# Shaping a minibinder for a DUF7352 domain

The starting design is a helical minibinder of 90 residues, modelled against the strands and loops of a DUF7352 domain-containing protein from Gammaproteobacteria.

Target: MRTIHKFRLEVNAEPQTLELPENSRLLHLEYVIPKRALTLWFEVTADMTAPLFPHKYRIFSTGDGIPDQAEYMGCAVDQYLPKSYHVYEIKD

Starting design: NALGNLSSDEAKQAHRELVQYYLKKVKESKDAREKAYGLLGYANAAPKDALPVIIEKFNSDSKVRKEIMAVLERYKQQFPDFYDEMKARQ

The predicted pose of the binder on its target:
């Protein structure tokens, strides 16, 4: 049985870690204006006792340098400013 | 359309099964932590129905109360507003 959990990344340049169960899948991401944050929806196991594993993400914008091994996850656009936020998973 | 109708009926059934999955843990488990996981899952699946149940357990059972906070600490990324609310009630 699977469900959807909502996660948040602050809009900044720092690596941010989300704790996810195995076999989680990013479904959608959106920029949330009142919070100035990205909301991420992951499909996850409904078993909340399952082990959680760290996943490191960074947010990049136009002109930023991106590490070669980063995996693209998706994009969210600020509806009030001409700015987009691109989320990558950083794999070490 | 037929795919839309099938998806709606299947989604309603899957939601009921998810709610019952969590409620079974709340009602039948002898373990306060498993009850707390069930309560949090229930809150995510059916927040309006779950809220009075969670508050009642939080106020009436000190072991479940402690485990609710432990589970919310583990899951505070997913439920930051609920974590903050329950932390304020301690």
């Amino acid at each position: 049985m699977r469900t959807i959990h909502k996660f948040r990344l602050e809009v900044n340049a720092e690596p941010q870690t989300l704790e996810l169960p195995e076999n989680s899948r990013l479904l959608h991401l959106e920029y949330v204006i009142p919070k100035r944050a990205l909301t991420l929806w992951f499909e996850v196991t409904a078993d909340m006792t399952a082990p959680l594993f760290p996943h490191k993400y960074r947010i990049f914008s136009t002109g930023d340098g991106i590490p070669d091994q980063a995996e693209y996850m998706g994009c969210a656009v600020d509806q009030y400013l001409p700015k987009s936020y691109h989320v990558y998973e950083i794999k070490d | 359309n037929a795919l839309g109708n099938l998806s709606s009926d299947e989604a309603k059934q899957a939601h009921r099964e998810l709610v019952q999955y969590y409620l079974k843990k709340v009602k039948e488990s002898k373990d306060a932590r498993e009850k707390a996981y069930g309560l949090l899952g229930y809150a995510n699946a059916a927040p309006k129905d779950a809220l009075p149940v969670i508050i009642e357990k939080f106020n009436s059972d000190s072991k479940v109360r402690k485990e609710i906070m432990a589970v919310l600490e583990r899951y505070k990324q997913q439920f930051p507003d609920f974590y903050d609310e329950m932390k304020a009630r301690q």

The binder's helix 1 lies against target Met1, Thr3 and Ala46. Helix 2 touches the target's Met48–Thr49 loop and the backbone of its Ile4, while helix 4 spans target His5, Phe7, Leu18, Met48 and Leu52.

Every structure here is a model, and every verdict on binding is computed from it, not measured. Each round mutates the best design so far and is compared with it. Residues belong to the binder unless marked as the target's.

## What do Lys12→Arg and Tyr75→Arg do?

Predicted binding is weaker, so the starting design stays. Position 12 in helix 1 makes no steady contact either way. In helix 4, Arg75 keeps tyrosine's contacts with target Met48 and Leu52 but loses target His5. Gln78 gains a hydrogen bond to that histidine, while Tyr21 and Leu40 lose packing, which may outweigh the gain.

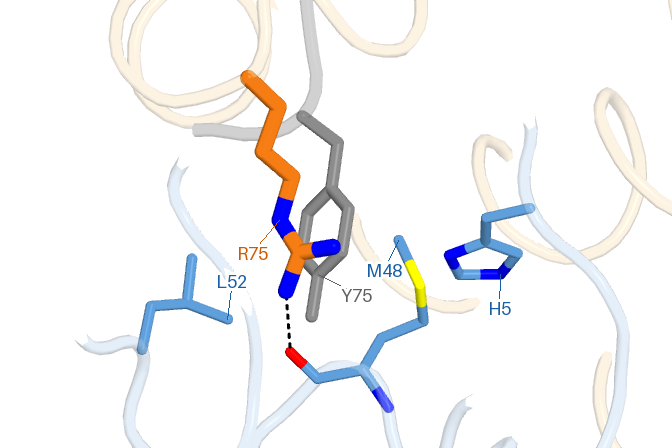
Tyr75→Arg beside target His5, Met48 and Leu52, with the old side chain gray, the new one orange and target residues blue. Throughout, dashed lines are the polar contacts of just the one model drawn; the description keeps to bonds found in a majority of the models.

## How do Tyr37→Leu and Lys57→Ala fare?

This variant is a far poorer predicted binder and is dropped. Tyr37 in helix 2 had rested on target Met48 and Thr49, while Lys57 in helix 3 had no lasting contact. The model cannot place the variant reliably, so the cause is unclear.

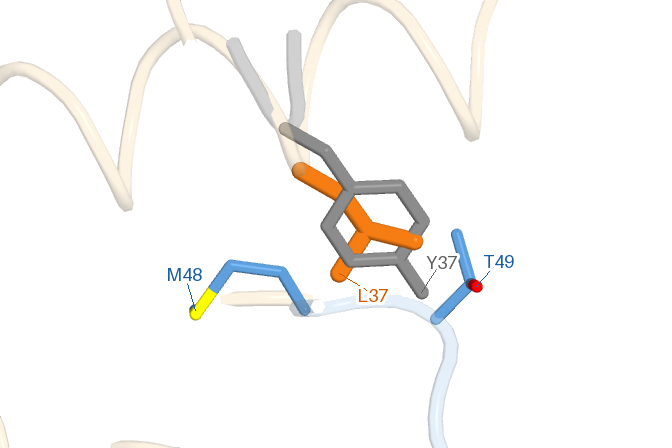
Tyr37→Leu with target Met48 and Thr49.

## What follows from Glu17→Phe, Leu40→Phe and Gln77→Glu?

Predicted affinity is much lower, and no dependable pose emerges. In the starting design, which stays, Glu17 grazes target Met1 and Leu40 touches target Met48. Gln77 packs against target Phe7 and Leu18 and hydrogen-bonds to the backbone of target Thr17 and Glu19. Glutamate lacks glutamine's side-chain donor, one possible cost alongside the added aromatic bulk.

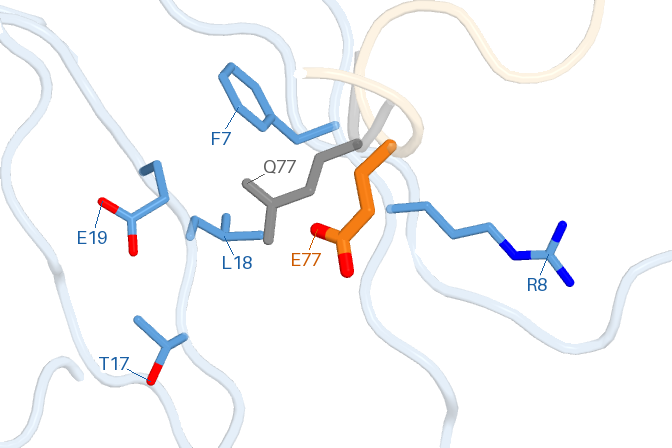
Gln77→Glu laid onto the earlier pose, near target Phe7, Thr17, Leu18 and Glu19.

## What happens when Tyr37→Leu joins Tyr75→Arg?

The pair outperforms the starting design in silico, and both mutations are carried forward. Leu37 still covers target Met48 and Thr49. Arg75 gives up target His5 but retains packing on target Met48 and Leu52 and the hydrogen bond to that methionine's backbone.

Nearby, Arg74 gains a salt bridge to target Glu19 and a hydrogen bond to target Leu52's backbone, and Gln77 bonds backbone to backbone with target Arg8. These gains may outweigh packing lost at Leu18, Tyr21 and Leu40. Both mutations appeared earlier in losing rounds, so their value seems to depend on context.

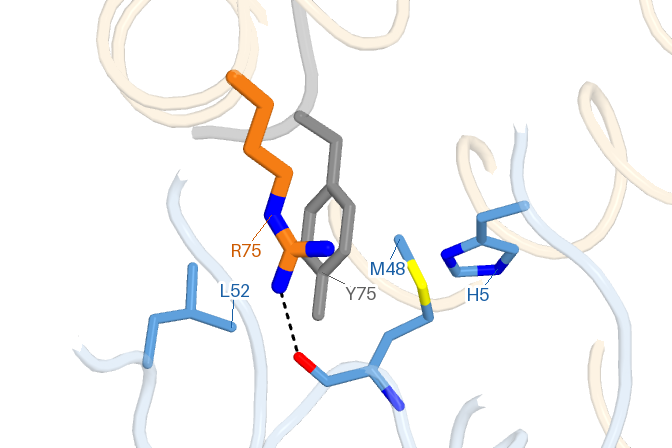
Tyr75→Arg among target His5, Met48 and Leu52.

## Where do Leu18→Trp and Arg75→His lead?

They make predicted binding far weaker and are not kept. Leu18 in helix 1 had touched target Met1, and Arg75 had reached target Met48 and Leu52. Tryptophan may crowd the first site, or histidine fall short at the second, but the placement is too uncertain to tell.

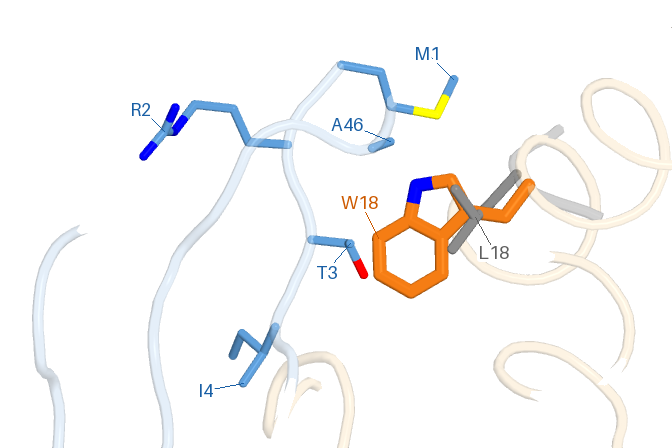
Leu18→Trp laid onto the earlier pose, near target Met1, Thr3 and Ala46.

## What is the effect of Glu34→Asp and Leu37→Tyr?

The variant underperforms badly in silico and is set aside. Asp34 in helix 2 only brushes target Thr49, as glutamate did. Tyr37 touches the same target Met48 and Thr49 as leucine, and Phe79 even gains packing on that methionine. The contacts do not explain the drop.

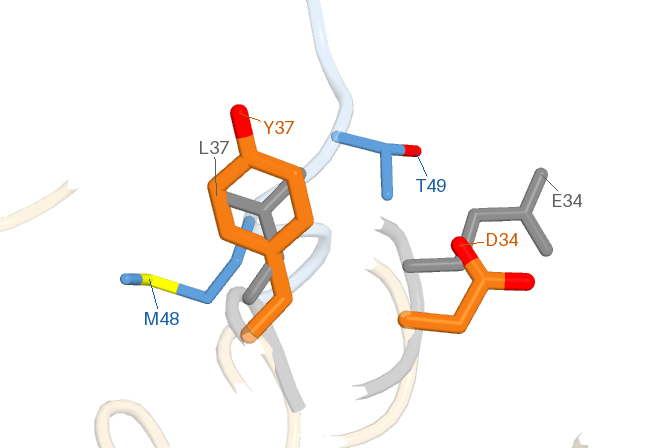
Leu37→Tyr and Glu34→Asp beside target Met48 and Thr49.

## What do Glu34→Leu and Leu51→Lys change?

They give a better predicted binder, which becomes the best design so far. Leu34 still only skims target Thr49, and position 51 in helix 3 has no steady contact before or after. Removing a charge beside the target's loop might help, but the contacts offer no explanation and neither mutation is tested alone.

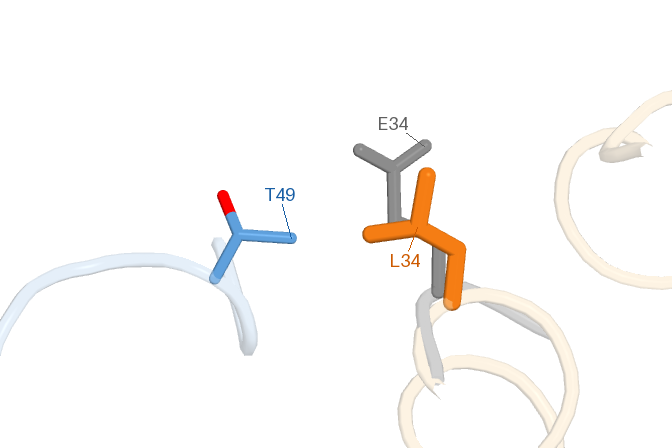
Glu34→Leu next to target Thr49.

## How does the design respond to Leu40→Gly and Pro80→His?

Predicted affinity is lower, so neither is retained. In helix 5, His80 keeps proline's packing on target Arg8 and adds a hydrogen bond to it, while Asp81 gains a salt bridge to target Lys35. Position 40 remains marginal to target Met48. Glycine may loosen helix 2 enough to cancel the new polar contacts.

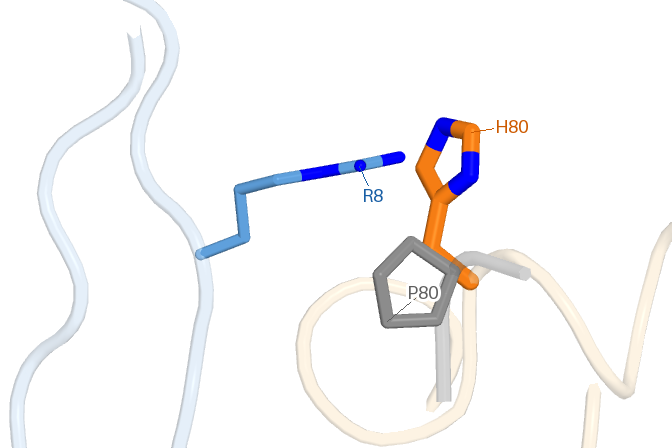
Pro80→His beside target Arg8.

## What comes of Gly41→Met and Arg75→Tyr?

This round yields a much poorer predicted binder, and the design is unchanged. Gly41 in helix 2 scarcely met target Met48, whereas methionine packs on target His5. Tyr75 touches target Glu19 and Leu52 but loses arginine's hold on target Met48. Leu37 also leaves target Thr49, suggesting that the binder shifts, perhaps to accommodate the longer residue at 41.

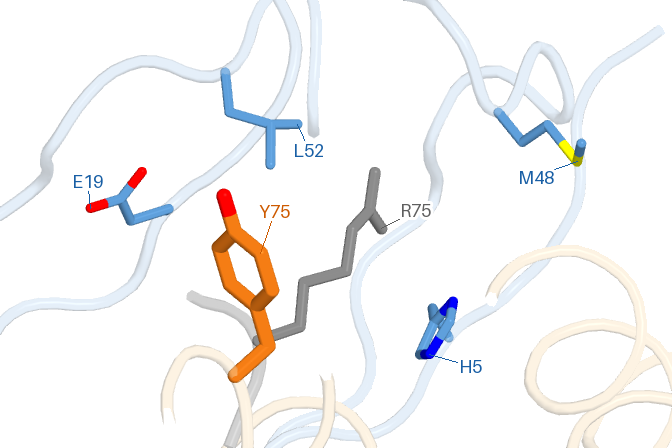
Arg75→Tyr with target His5, Glu19, Met48 and Leu52.

## How do Leu37→Ile, Leu40→Phe and Gln78→Tyr work together?

Predicted binding is much weaker, and all three are discarded. Leu37 and, faintly, Leu40 had met target Met48, while Gln78 in helix 4 packed on target His5 and Phe7 and hydrogen-bonded to the histidine. A rigid ring may not reproduce that fit, though no trustworthy pose is available to check.

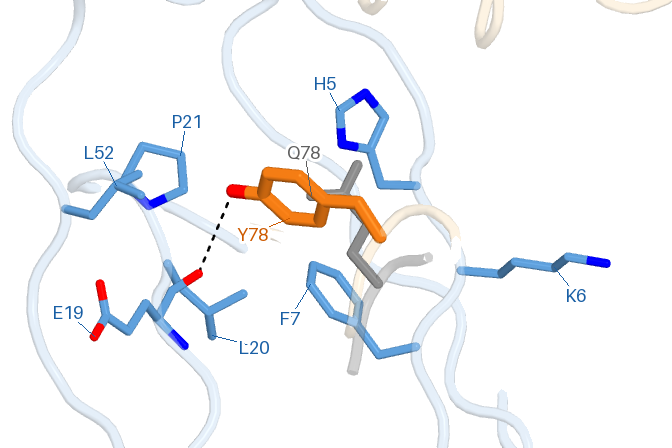
Gln78→Tyr near target His5, Phe7, Glu19 and Leu52.

## What about Leu40→Lys, Arg74→Tyr and Pro80→Tyr?

The trio falls far behind in silico, with no reliable placement, and is dropped. Tyrosine cannot replace Arg74's salt bridge to target Glu19, a plausible cost. The round also puts a charge near target Met48 and replaces the proline resting on target Arg8, so the blame cannot be assigned.

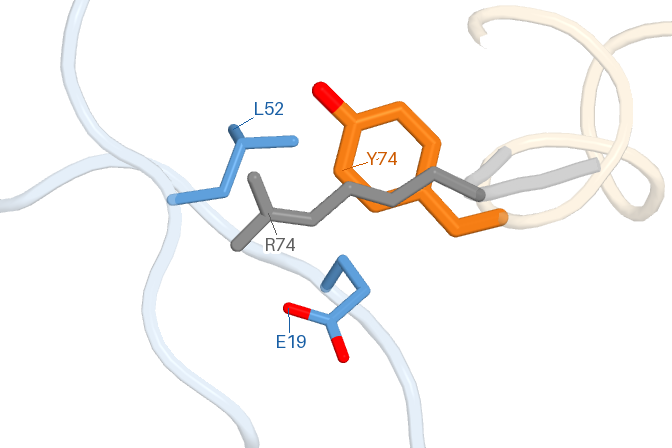
Arg74→Tyr laid onto the earlier pose, beside target Glu19 and Leu52.

## What results from Tyr22→Phe, Arg75→Leu and Asp81→Glu?

Predicted affinity is far lower, and nothing carries forward. Tyr22 in helix 1 had hydrogen-bonded to target Ala46's backbone, and Arg75 to target Met48's. Phenylalanine and leucine lack side-chain donors, which may explain why the model finds no convincing pose. Glu81 keeps the charge with which aspartate paired with target Arg8, but lengthens its reach.

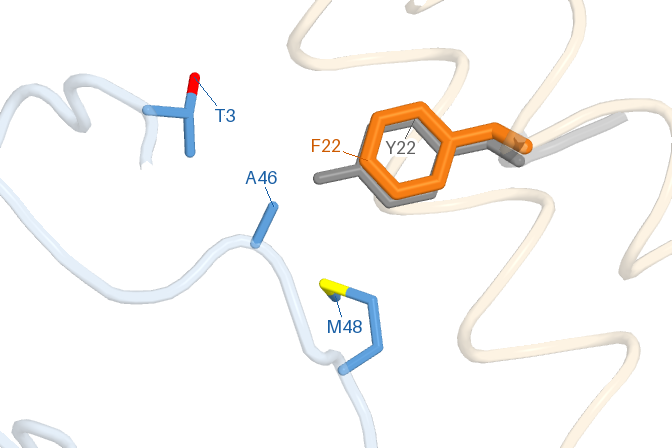
Tyr22→Phe near target Thr3, Ala46 and Met48.

## What do Leu37→Ile and Asn44→Glu bring?

They make a far poorer predicted binder and are left behind. Isoleucine, branched closer to the backbone, keeps target Met48 but misses target Thr49. In helix 2, Asn44 had packed on target His5 and hydrogen-bonded to target Ile4's backbone, whereas glutamate just grazes the histidine. Arg74 also loses its salt bridge, so the damage appears to spread to helix 4.

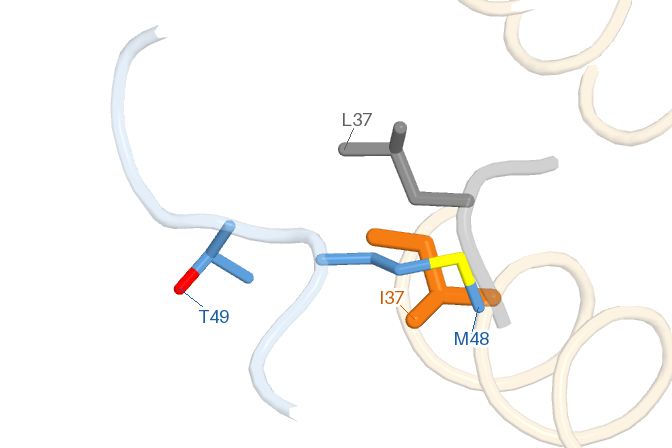
Leu37→Ile beside target Met48 and Thr49.

## How do Leu18→Asn, Leu37→Lys and Gln77→Met turn out?

Predicted binding is far weaker, and the best design so far stands. The leucines had covered target Met1 and Met48, greasy surfaces that polar replacements probably suit less well. Methionine also removes the amide at 77, beside target Leu18. An uncertain pose leaves these effects unresolved.

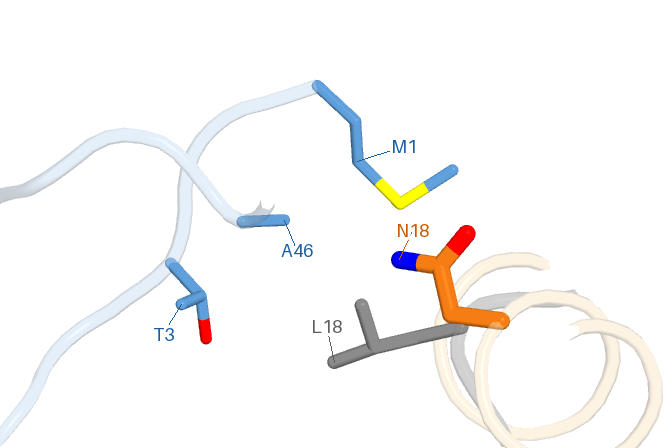
Leu18→Asn laid onto the earlier pose, near target Met1, Thr3 and Ala46.

## What happens with Lys12→Arg, Lys57→Ala and Gln77→Lys?

Predicted affinity is higher, and all three are kept. Lys77 preserves the backbone bond with target Arg8 and the packing on target Leu18, and adds a hydrogen bond to target Gln16. Lysine's long chain and amine tip suit that mix of packing and bonding. Positions 12 and 57 still make no steady contact, so Lys77 is the likeliest contributor, though it is not isolated.

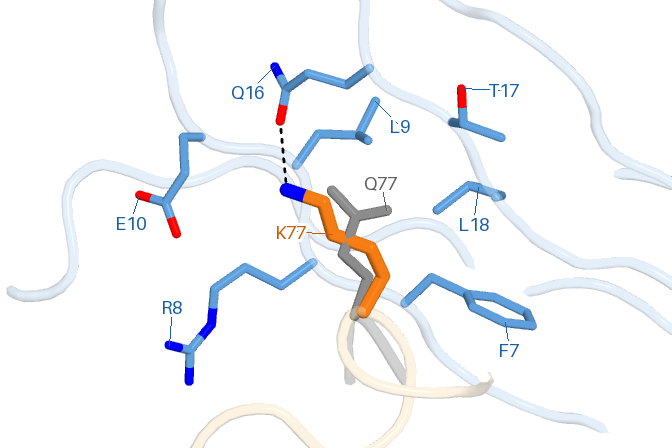
Gln77→Lys near target Arg8, Gln16 and Leu18.

## What do Lys77→Leu and Asp81→Tyr do?

The variant underperforms in silico and is not adopted. Leu77 maintains the contacts with target Arg8 and Leu18 but cannot hydrogen-bond to target Gln16. Asp81 had formed salt bridges with target Arg8 and Lys35, which tyrosine hardly reaches. Losing these polar links probably accounts for the decline.

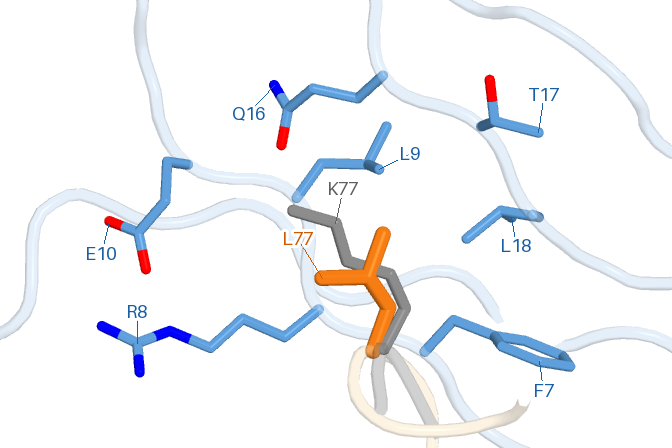
Lys77→Leu near target Arg8, Gln16 and Leu18.

## Which design is best overall?

The design from the Lys12→Arg, Lys57→Ala and Gln77→Lys round, which also carries Glu34→Leu, Tyr37→Leu, Leu51→Lys and Tyr75→Arg, is a far better predicted binder than the start, with a confidently modelled interface.

Final design: NALGNLSSDEARQAHRELVQYYLKKVKESKDARLKALGLLGYANAAPKDAKPVIIEAFNSDSKVRKEIMAVLERRKKQFPDFYDEMKARQ

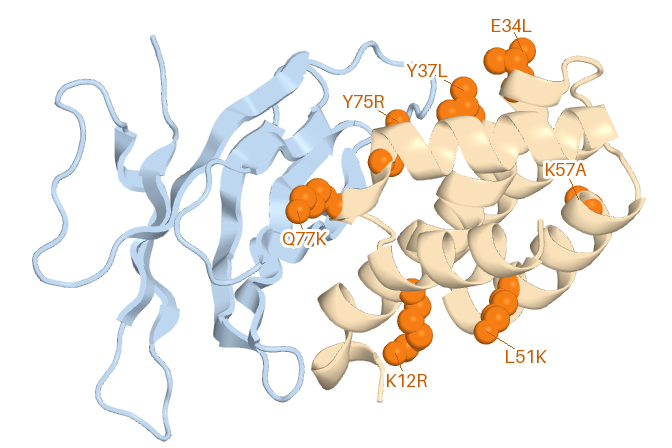
The final complex, with the target pale blue, the binder pale orange and side chains that differ from the start as orange spheres.

## What does this target want from a binder?

The predictions favor nonpolar cover for the target's methionines: Leu18 and Tyr21 against target Met1, and Leu37 against target Met48 and Thr49. They also favor side chains that can hydrogen-bond to the target's backbone, with Tyr22 reaching target Ala46, Asn44 target Ile4, and Arg75 target Met48.

Along helices 4 and 5, the preferred pattern is polar and complementary. Arg74 pairs with target Glu19, Lys77 with target Gln16, Gln78 with target His5, and Asp81 with target Arg8 and Lys35.

The predictions argue against stripping those donors and charges, putting polar residues at 18 or 37, using isoleucine at 37 or glycine at 40, and adding bulk at 40 or 41. Every round combines mutations, so these preferences describe combinations more securely than single residues.